Shaping a nanobody to a DUF7674 domain

How does a binder cover exposed aromatic and aliphatic side chains when charged groups lie among them? Burying nonpolar surface is favorable, but stripping water from a charge is costly unless a partner takes its place. That is the problem posed by the helices and adjoining loop of our target, a DUF7674 domain-containing protein from Hyphomicrobiales. Every structure and outcome here is computed, and none comes from an assay.

Target: MISKNDMFDPMLAACPTFVPAWRAFLNHWEDSKEGLPYYLALQDLAHHLVEQLHAGETKHFEVVFDVVERWHCEGDQYVKEAATIGLLEGIQNVSLNRGIDPRRFEFWLKSESKRWWETLNRFWNGEDIPN

Starting nanobody: QVQLVESGGGLVQAGDSLRLSCAASGRTFDLLVMGWFRQAPGKERERVASIRMGSGIEDYADSVKGRFTISRDNAKRTLYLQMNTLKPEDTAVYYCAALSLSGSSYWGQGTQVTVSS

The predicted pose of the binder on its target:
């Protein structure tokens, strides 16, 4: 199982342009007694990926979203949550706040990540409310 | 299966405070996110506040930031919404909602909040 301590290594390999932001995150939180706030790093990653989509810099996205799929399939409970409501939801929110159509990311979503992406859409639209 | 039951709604005056509760029962250990939605008559349902069950990160609609606070008591399996400085615009049916690790969503039946001027 992939743990929170291991989840970023393959992502940094897939998305080397994120390495400077990741190092800044580590430096900022190096003295934290409560551990690293990985959800804040996922928000930074969501911003980074949305900026890359907007700039047309997407050649690495297939490998990036292969890593996200591994997080969903092979992650522990924390990593599965982080992949869904940390990164995928983060991408949706950042895209909407920037006026960018988040559906443009659907091209790269895999089986489990696409299922979760669609589940997030239904949940936040309130599509399952009784009566 | 998860069941959600809201309580604490009622009629209050503008400027008052109210605390909503959402009691969760059943298989609640796999919940990813819980939150509050509201729907006023003739309007679309909107997200009010949410909390990520693992990280504890909270999110709020702009219209309620600084006035509403989401919280939880894991021992009682209860989600709360503290609503301060209520306005007539906050009048709505408020729904508790949860999304599980299996991808299932659960919704309560709602509790009415009415704020008179």
């Amino acid at each position: 199982m992939i743990s929170k301590n291991d989840m970023f290594d393959p992502m940094l390999a897939a998305c080397p342009t994120f390495v400077p932001a990741w190092r800044a995150f580590l430096n900022h939180w190096e003295d934290s007694k409560e551990g690293l706030p990985y959800y804040l790093a996922l928000q930074d990653l969501a911003h980074h990926l949305v900026e890359q989509l907007h700039a047309g810099e997407t050649k690495h996205f297939e490998v990036v979203f292969d890593v996200v799929e591994r997080w969903h399939c092979e992650g522990d409970q924390y990593v599965k949550e982080a992949a869904t409501i940390g990164l995928l939801e983060g991408i949706q929110n950042v895209s909407l706040n920037r006026g960018i159509d988040p559906r443009r990311f659907e091209f790269w979503l895999k089986s489990e990540s696409k299922r979760w992406w669609e589940t997030l859409n239904r949940f936040w639209n309130g599509e399952d409310i009784p009566n | 299966q998860v069941q959600l039951v809201e309580s604490g709604g009622g009629l209050v005056q503008a400027g008052d405070s109210l605390r909503l509760s959402c009691a969760a029962s059943g298989r609640t250990f796999d919940l990813l996110v819980m939150g509050w939605f509201r729907q006023a008559p003739g309007k679309e349902r909107e997200r009010v506040a949410s909390i990520r069950m693992g990280s504890g990160i909270e999110d709020y609609a702009d219209s309620v930031k600084g006035r509403f606070t989401i919280s939880r008591d894991n021992a009682k399996r209860t989600l709360y919404l503290q609503m301060n400085t209520l306005k007539p615009e906050d009048t709505a049916v408020y729904y508790c909602a949860a999304l599980s690790l299996s991808g299932s969503s659960y919704w309560g039946q709602g509790t009415q909040v009415t704020v008179s001027s």

Numbering is sequential along each chain, not by an antibody scheme. Mutations are always in the binder, and the starting nanobody is the current lead until displaced.

1. Is F29->Y deleterious to predicted binding? Result: No, it is about neutral. F29, in CDR1, only grazes target Q77, and tyrosine makes no lasting contact, so its hydroxyl apparently finds no use. Elsewhere, binder D59 comes near the like charge of target E89. The lead stands.

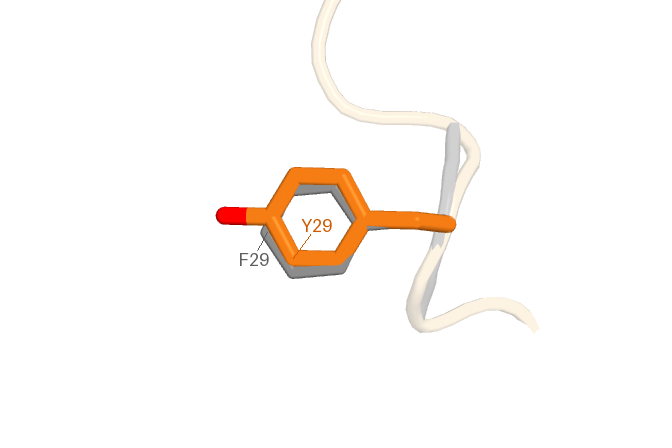
F29->Y, with the old binder laid onto the new pose and no target residue near enough to draw; close-ups show old side chains gray, new ones orange and target residues blue. Only one of the repeated predictions is pictured each time, with dashes for its possible hydrogen bonds; the text follows the consensus of the predictions, so the two can differ.

2. Is the R52->Y/S102->Q variant predicted to bind less or more avidly than the current lead? Result: About equally avidly. In CDR2, tyrosine trades the salt bridge with target E89 for a hydrogen bond, keeps target I85 and adds target W124, plausibly an even exchange. CDR3 position 102 merely brushes target R115 and W116 either way. Neither mutation is kept.

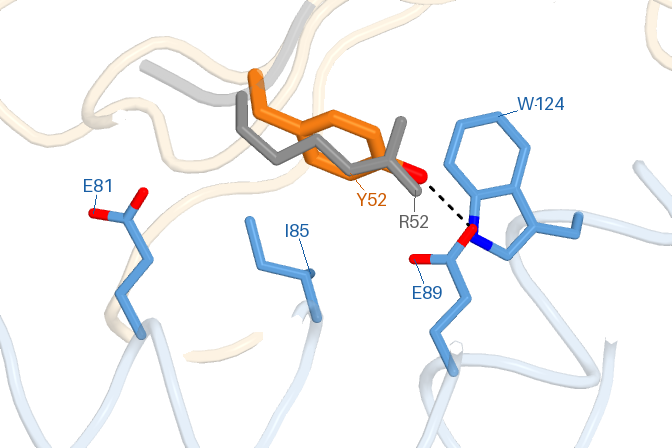
R52->Y beside target E81, I85, E89 and W124.

3. Will the target be bound less tightly in the model after V33->A/G103->R? Result: No, more tightly. In CDR1, alanine gives up target I85 and F123 but retains W124. In CDR3, where glycine hardly reached the target, arginine forms a salt bridge with target E112 and lies along R115, W116 and T119. That may outweigh its repulsion from R115, though the two mutations cannot be credited separately. Both enter the lead.

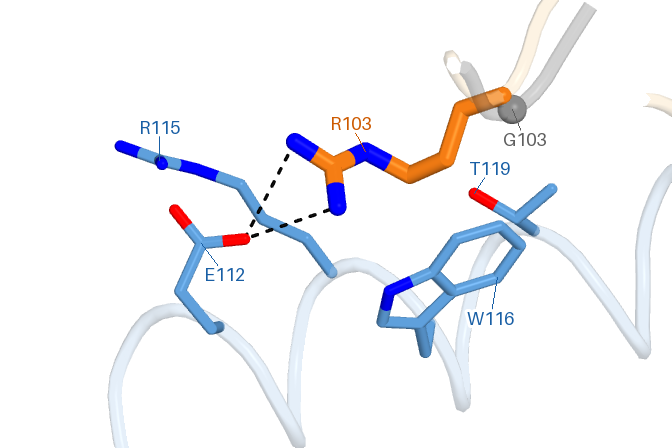
G103->R beside target E112, R115, W116 and T119.

4. Is R103->Y deleterious to predicted binding? Result: Yes, deleterious. Tyrosine hydrogen-bonds to target E112 and W116, but the salt bridge goes, and both this residue and binder L99 lose target T119. Neutral hydrogen bonds seem a poor substitute, so arginine stays.

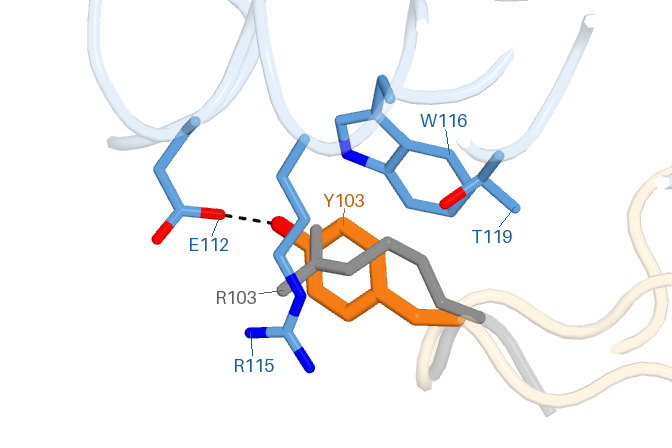
R103->Y beside target E112, R115, W116 and T119.

5. Is S55->E/S105->H expected to bind less or more avidly than the current lead? Result: Much less avidly. S55 in CDR2 rests against target Y39, and S105 in CDR3 against target F123. The variant cannot be placed reliably, so contacts do not say whether charge, bulk or something else is responsible. Both serines stay.

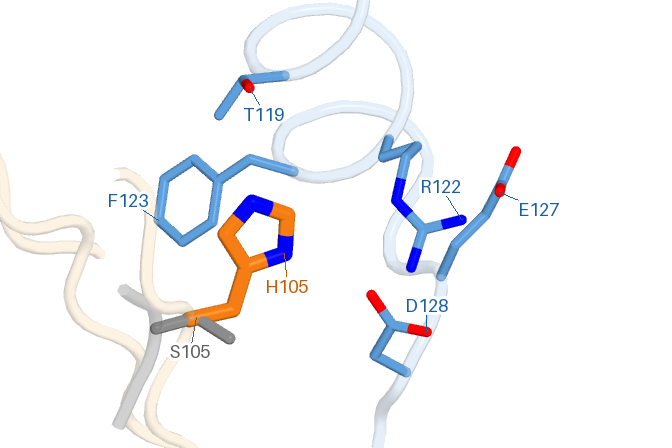
S105->H beside target T119, R122, F123, E127 and D128.

6. Will the target be bound less tightly in the model after L99->F? Result: Yes, far less tightly. CDR3 leucine fits against target T119 and F123, whereas phenylalanine yields no trustworthy complex. Both are hydrophobic, so shape probably matters here. Leucine stays.

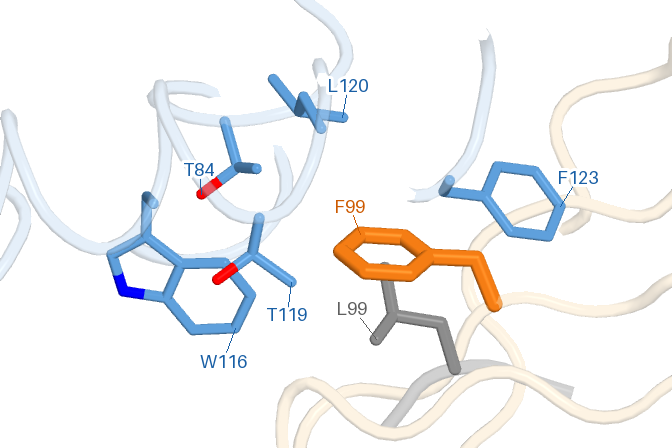
L99->F beside target T84, W116, T119, L120 and F123.

7. Is S50->Y/R103->K deleterious to predicted binding? Result: Yes, deleterious. The CDR2 tyrosine keeps target W124 and adds a hydrogen bond to target E89, while lysine preserves the bridge to target E112. Binder R52 and S55 also gain hydrogen bonds, but binder A33 and F37 lose target W124 and G126, respectively. The contacts give no clear cause, and the pair is dropped.

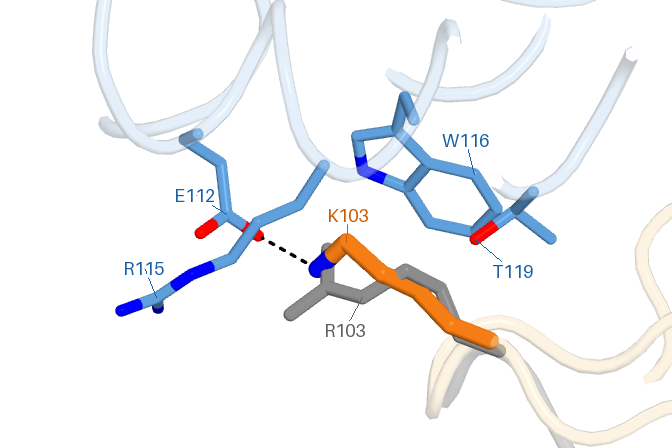
R103->K beside target E112, R115, W116 and T119.

8. Is L32->Y/R52->K predicted to bind less or more avidly than the current lead? Result: Far less avidly. L32 in CDR1 touches target E81 and W116, while R52 covers target I85 and W124 and pairs with E89. With no dependable arrangement for the variant, we cannot tell which mutation does the harm. The lead is unchanged.

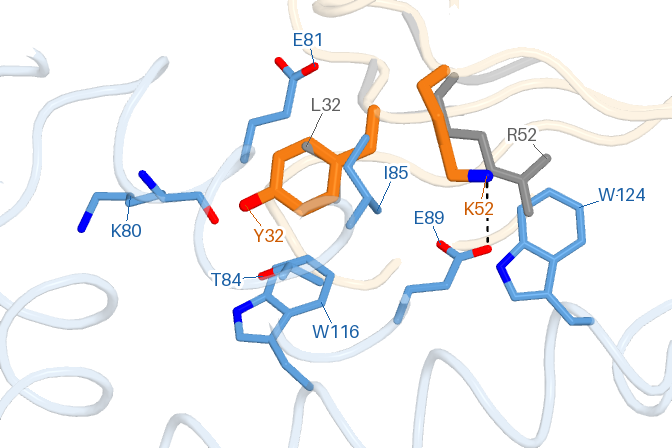
L32->Y/R52->K beside target K80, E81, T84, I85, E89, W116 and W124.

9. Will the target be bound less tightly in the model after L32->I/I57->G? Result: No, far more tightly. Isoleucine meets the same target E81 and W116, and CDR2 position 57 has no persistent contact before or after. Binder L101 gains target W116 and binder S105 settles against target D128, while binder W107 leaves target F123. These shifts hardly explain so large a gain, and neither mutation is tested alone. Both are carried forward.

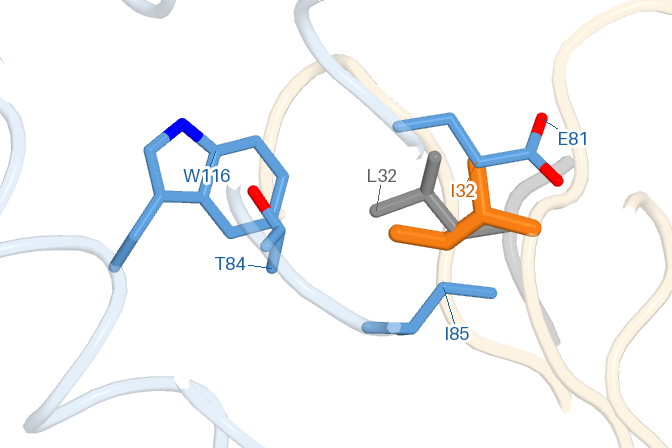
L32->I beside target E81, T84, I85 and W116.

10. Is L99->P/R103->K deleterious to predicted binding? Result: Yes, severely. No reliable complex emerges. Proline removes the leucine that meets target T119 and F123 and may distort CDR3, but the lysine could share the blame. Neither is kept.

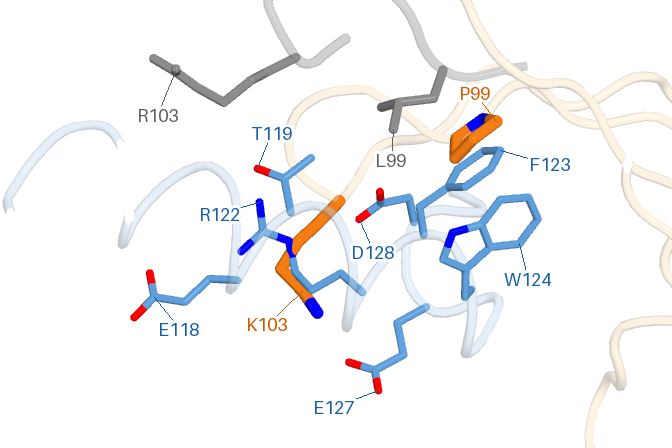
L99->P/R103->K laid onto the earlier pose, with target E118, T119, R122, F123, W124, E127 and D128.

11. Is R103->I expected to bind less or more avidly than the current lead? Result: Much less avidly. The model cannot position this variant with confidence. Short, branched and nonpolar, isoleucine presumably lacks both the reach and the chemistry to engage target E112. Arginine remains.

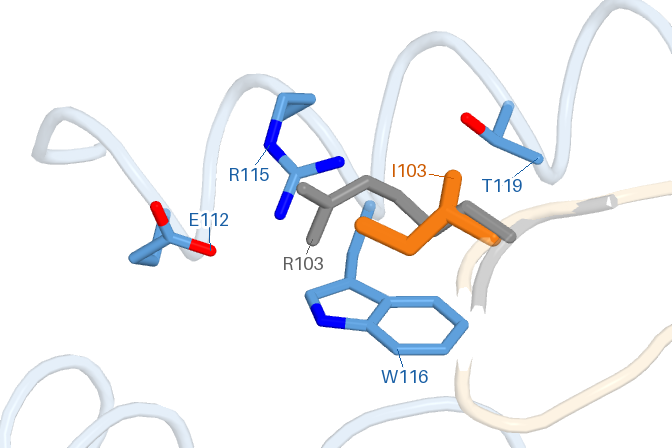
R103->I beside target E112, R115, W116 and T119.

12. Will the target be bound less tightly in the model after I32->R? Result: Yes, far less tightly. Neighboring target E81 might seem to invite a cation, yet no credible binding mode appears. The space by target W116 probably prefers a compact nonpolar residue, and isoleucine stays.

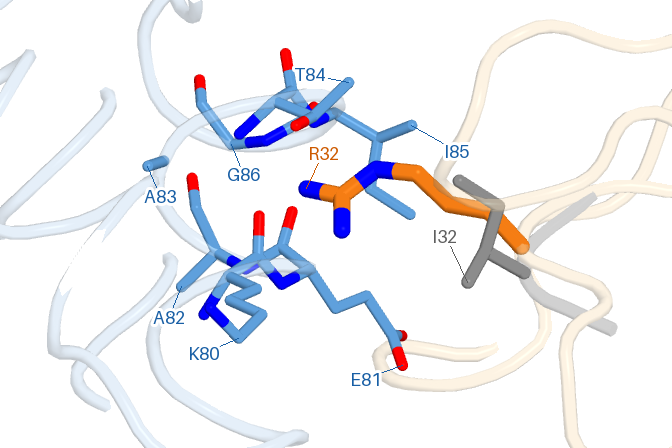
I32->R laid onto the earlier pose, with target K80, E81, A82, A83, T84, I85 and G86.

13. Is L101->W deleterious to predicted binding? Result: Yes, strongly. In CDR3, tryptophan keeps leucine's contacts with target Q77, K80 and W116 and adds E81, while binder I32 gains target T84 and I85. The extra contacts do not explain the loss, though a large ring may crowd this polar edge. Leucine is retained.

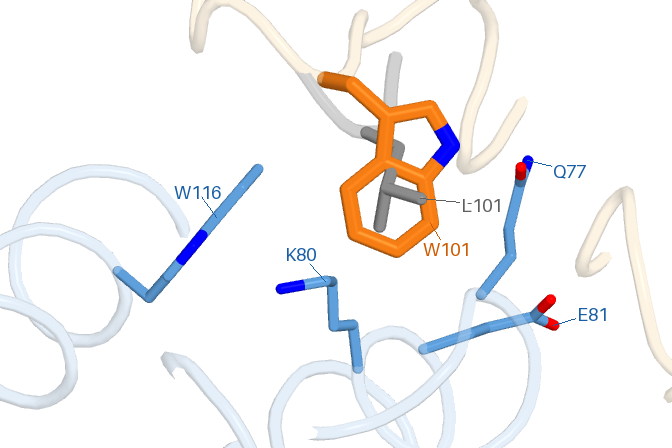
L101->W beside target Q77, K80, E81 and W116.

14. Is R103->K alone predicted to bind less or more avidly than the current lead? Result: Less avidly. Lysine keeps the salt bridge to target E112 and contact with R115 and W116, but loses T119. Charge alone seems insufficient; arginine's longer reach and flat guanidinium may suit this surface better. This mutation could also account for the loss in step 7. The lead stands.

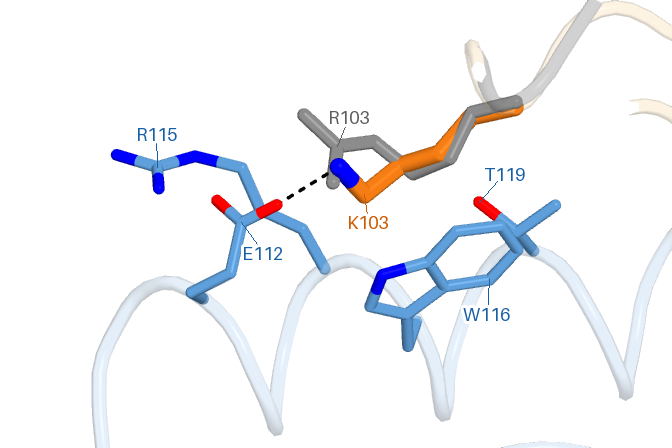
R103->K beside target E112, R115, W116 and T119.

15. Will the target be bound less tightly in the model after S55->Y? Result: No, more tightly. Serine touches only target Y39, whereas tyrosine spans Y39 and I85, and binder I32 now reaches target I85 too. Covering this nonpolar patch is a likely source of the gain. Y55 joins the lead.

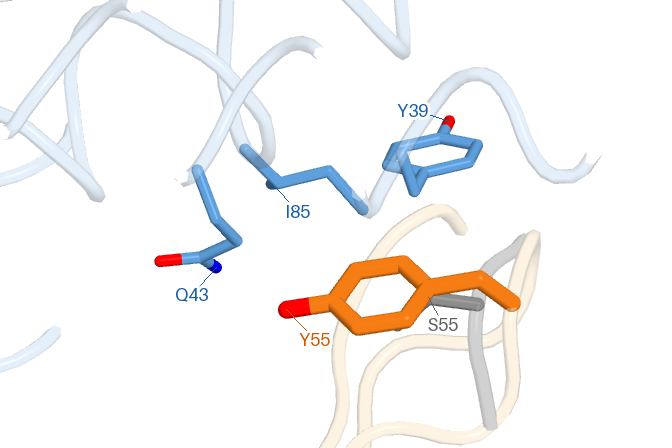
S55->Y beside target Y39, Q43 and I85.

16. Is A98->W deleterious to predicted binding? Result: Yes, severely. This CDR3 alanine just skims target F123, and with tryptophan the placement becomes uncertain. A light contact need not mean spare room, and the ring may disturb the loop. Alanine stays.

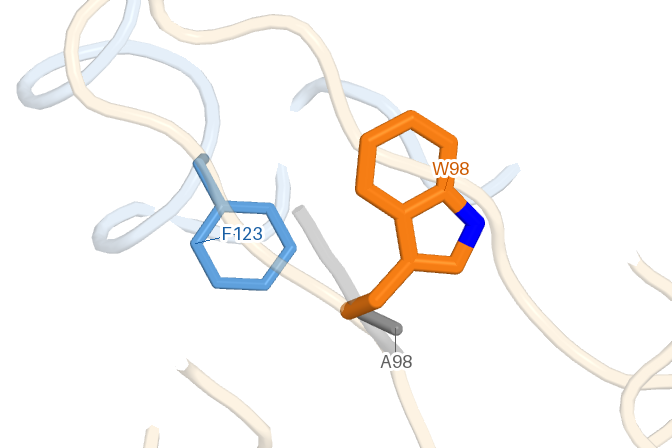
A98->W laid onto the earlier pose, with target F123.

17. Is Y55->F/R103->Q expected to bind less or more avidly than the current lead? Result: Far less avidly. Phenylalanine keeps target Y39 and exchanges I85 for L42, Y78, E81, A82 and G86. Glutamine hydrogen-bonds to target T119, which binder L99 loses, and forfeits the bridge to target E112. Earlier steps make the missing arginine a suspect, but phenylalanine's share is unknown. Both are discarded.

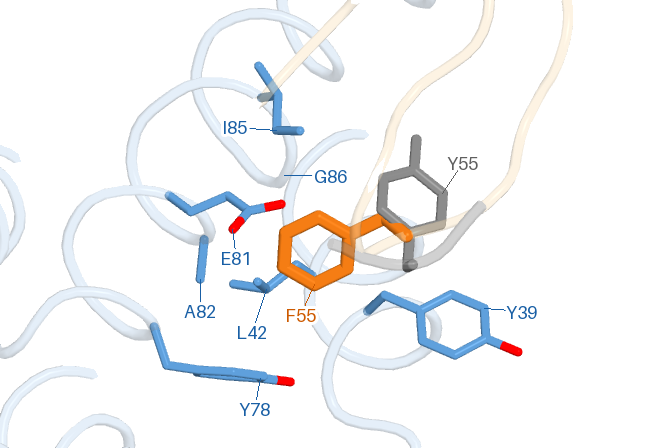
Y55->F beside target Y39, L42, Y78, E81, A82, I85 and G86.

18. Will the target be bound less tightly in the model after F29->D? Result: No, more tightly. A glancing contact with target Q77 becomes a hydrogen bond from the binder's backbone. Since the carboxylate has no steady partner, the benefit may be indirect, a small polar residue letting CDR1 settle as neither aromatic does. D29 is kept.

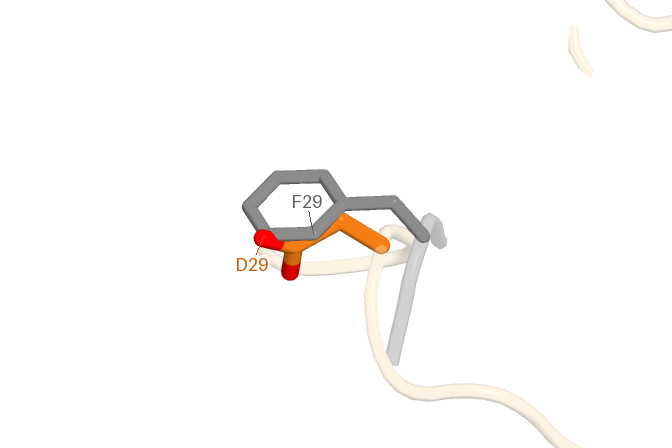
F29->D, with no target residue near enough to draw.

The best design carries F29->D/L32->I/V33->A/S55->Y/I57->G/G103->R. Its interface is modelled with confidence, and it is predicted to bind far better than the starting nanobody.

Final nanobody: QVQLVESGGGLVQAGDSLRLSCAASGRTDDLIAMGWFRQAPGKERERVASIRMGYGGEDYADSVKGRFTISRDNAKRTLYLQMNTLKPEDTAVYYCAALSLSRSSYWGQGTQVTVSS

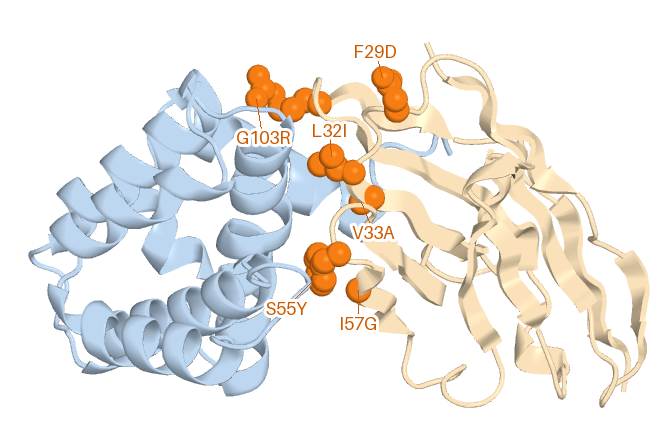
The final complex, with the target pale blue, the binder pale orange and side chains that differ from the start as orange spheres.

What, then, does this target want? The predictions favor arginine at binder position 103, pairing with target E112 and lying across W116 and T119. They favor medium aliphatic residues at binder 32, 99 and 101, around target W116 and F123, tyrosine at 55 over target Y39 and I85, and aspartate at 29 near target Q77. Binder A33 and G57 accompany gains, without separate evidence for either. Binder R52 pairs with target E89, though tyrosine appears tolerable there. Framework F37, R45, Y95 and W107, never varied, hold target W124 and the loop from G126 to P130.

The predictions disfavor large aromatics at binder 98, 99 and 101, arginine at 32, and every replacement tried for R103, even lysine. Throughout, they favor a side chain that fits its surroundings over one that merely touches more of the target.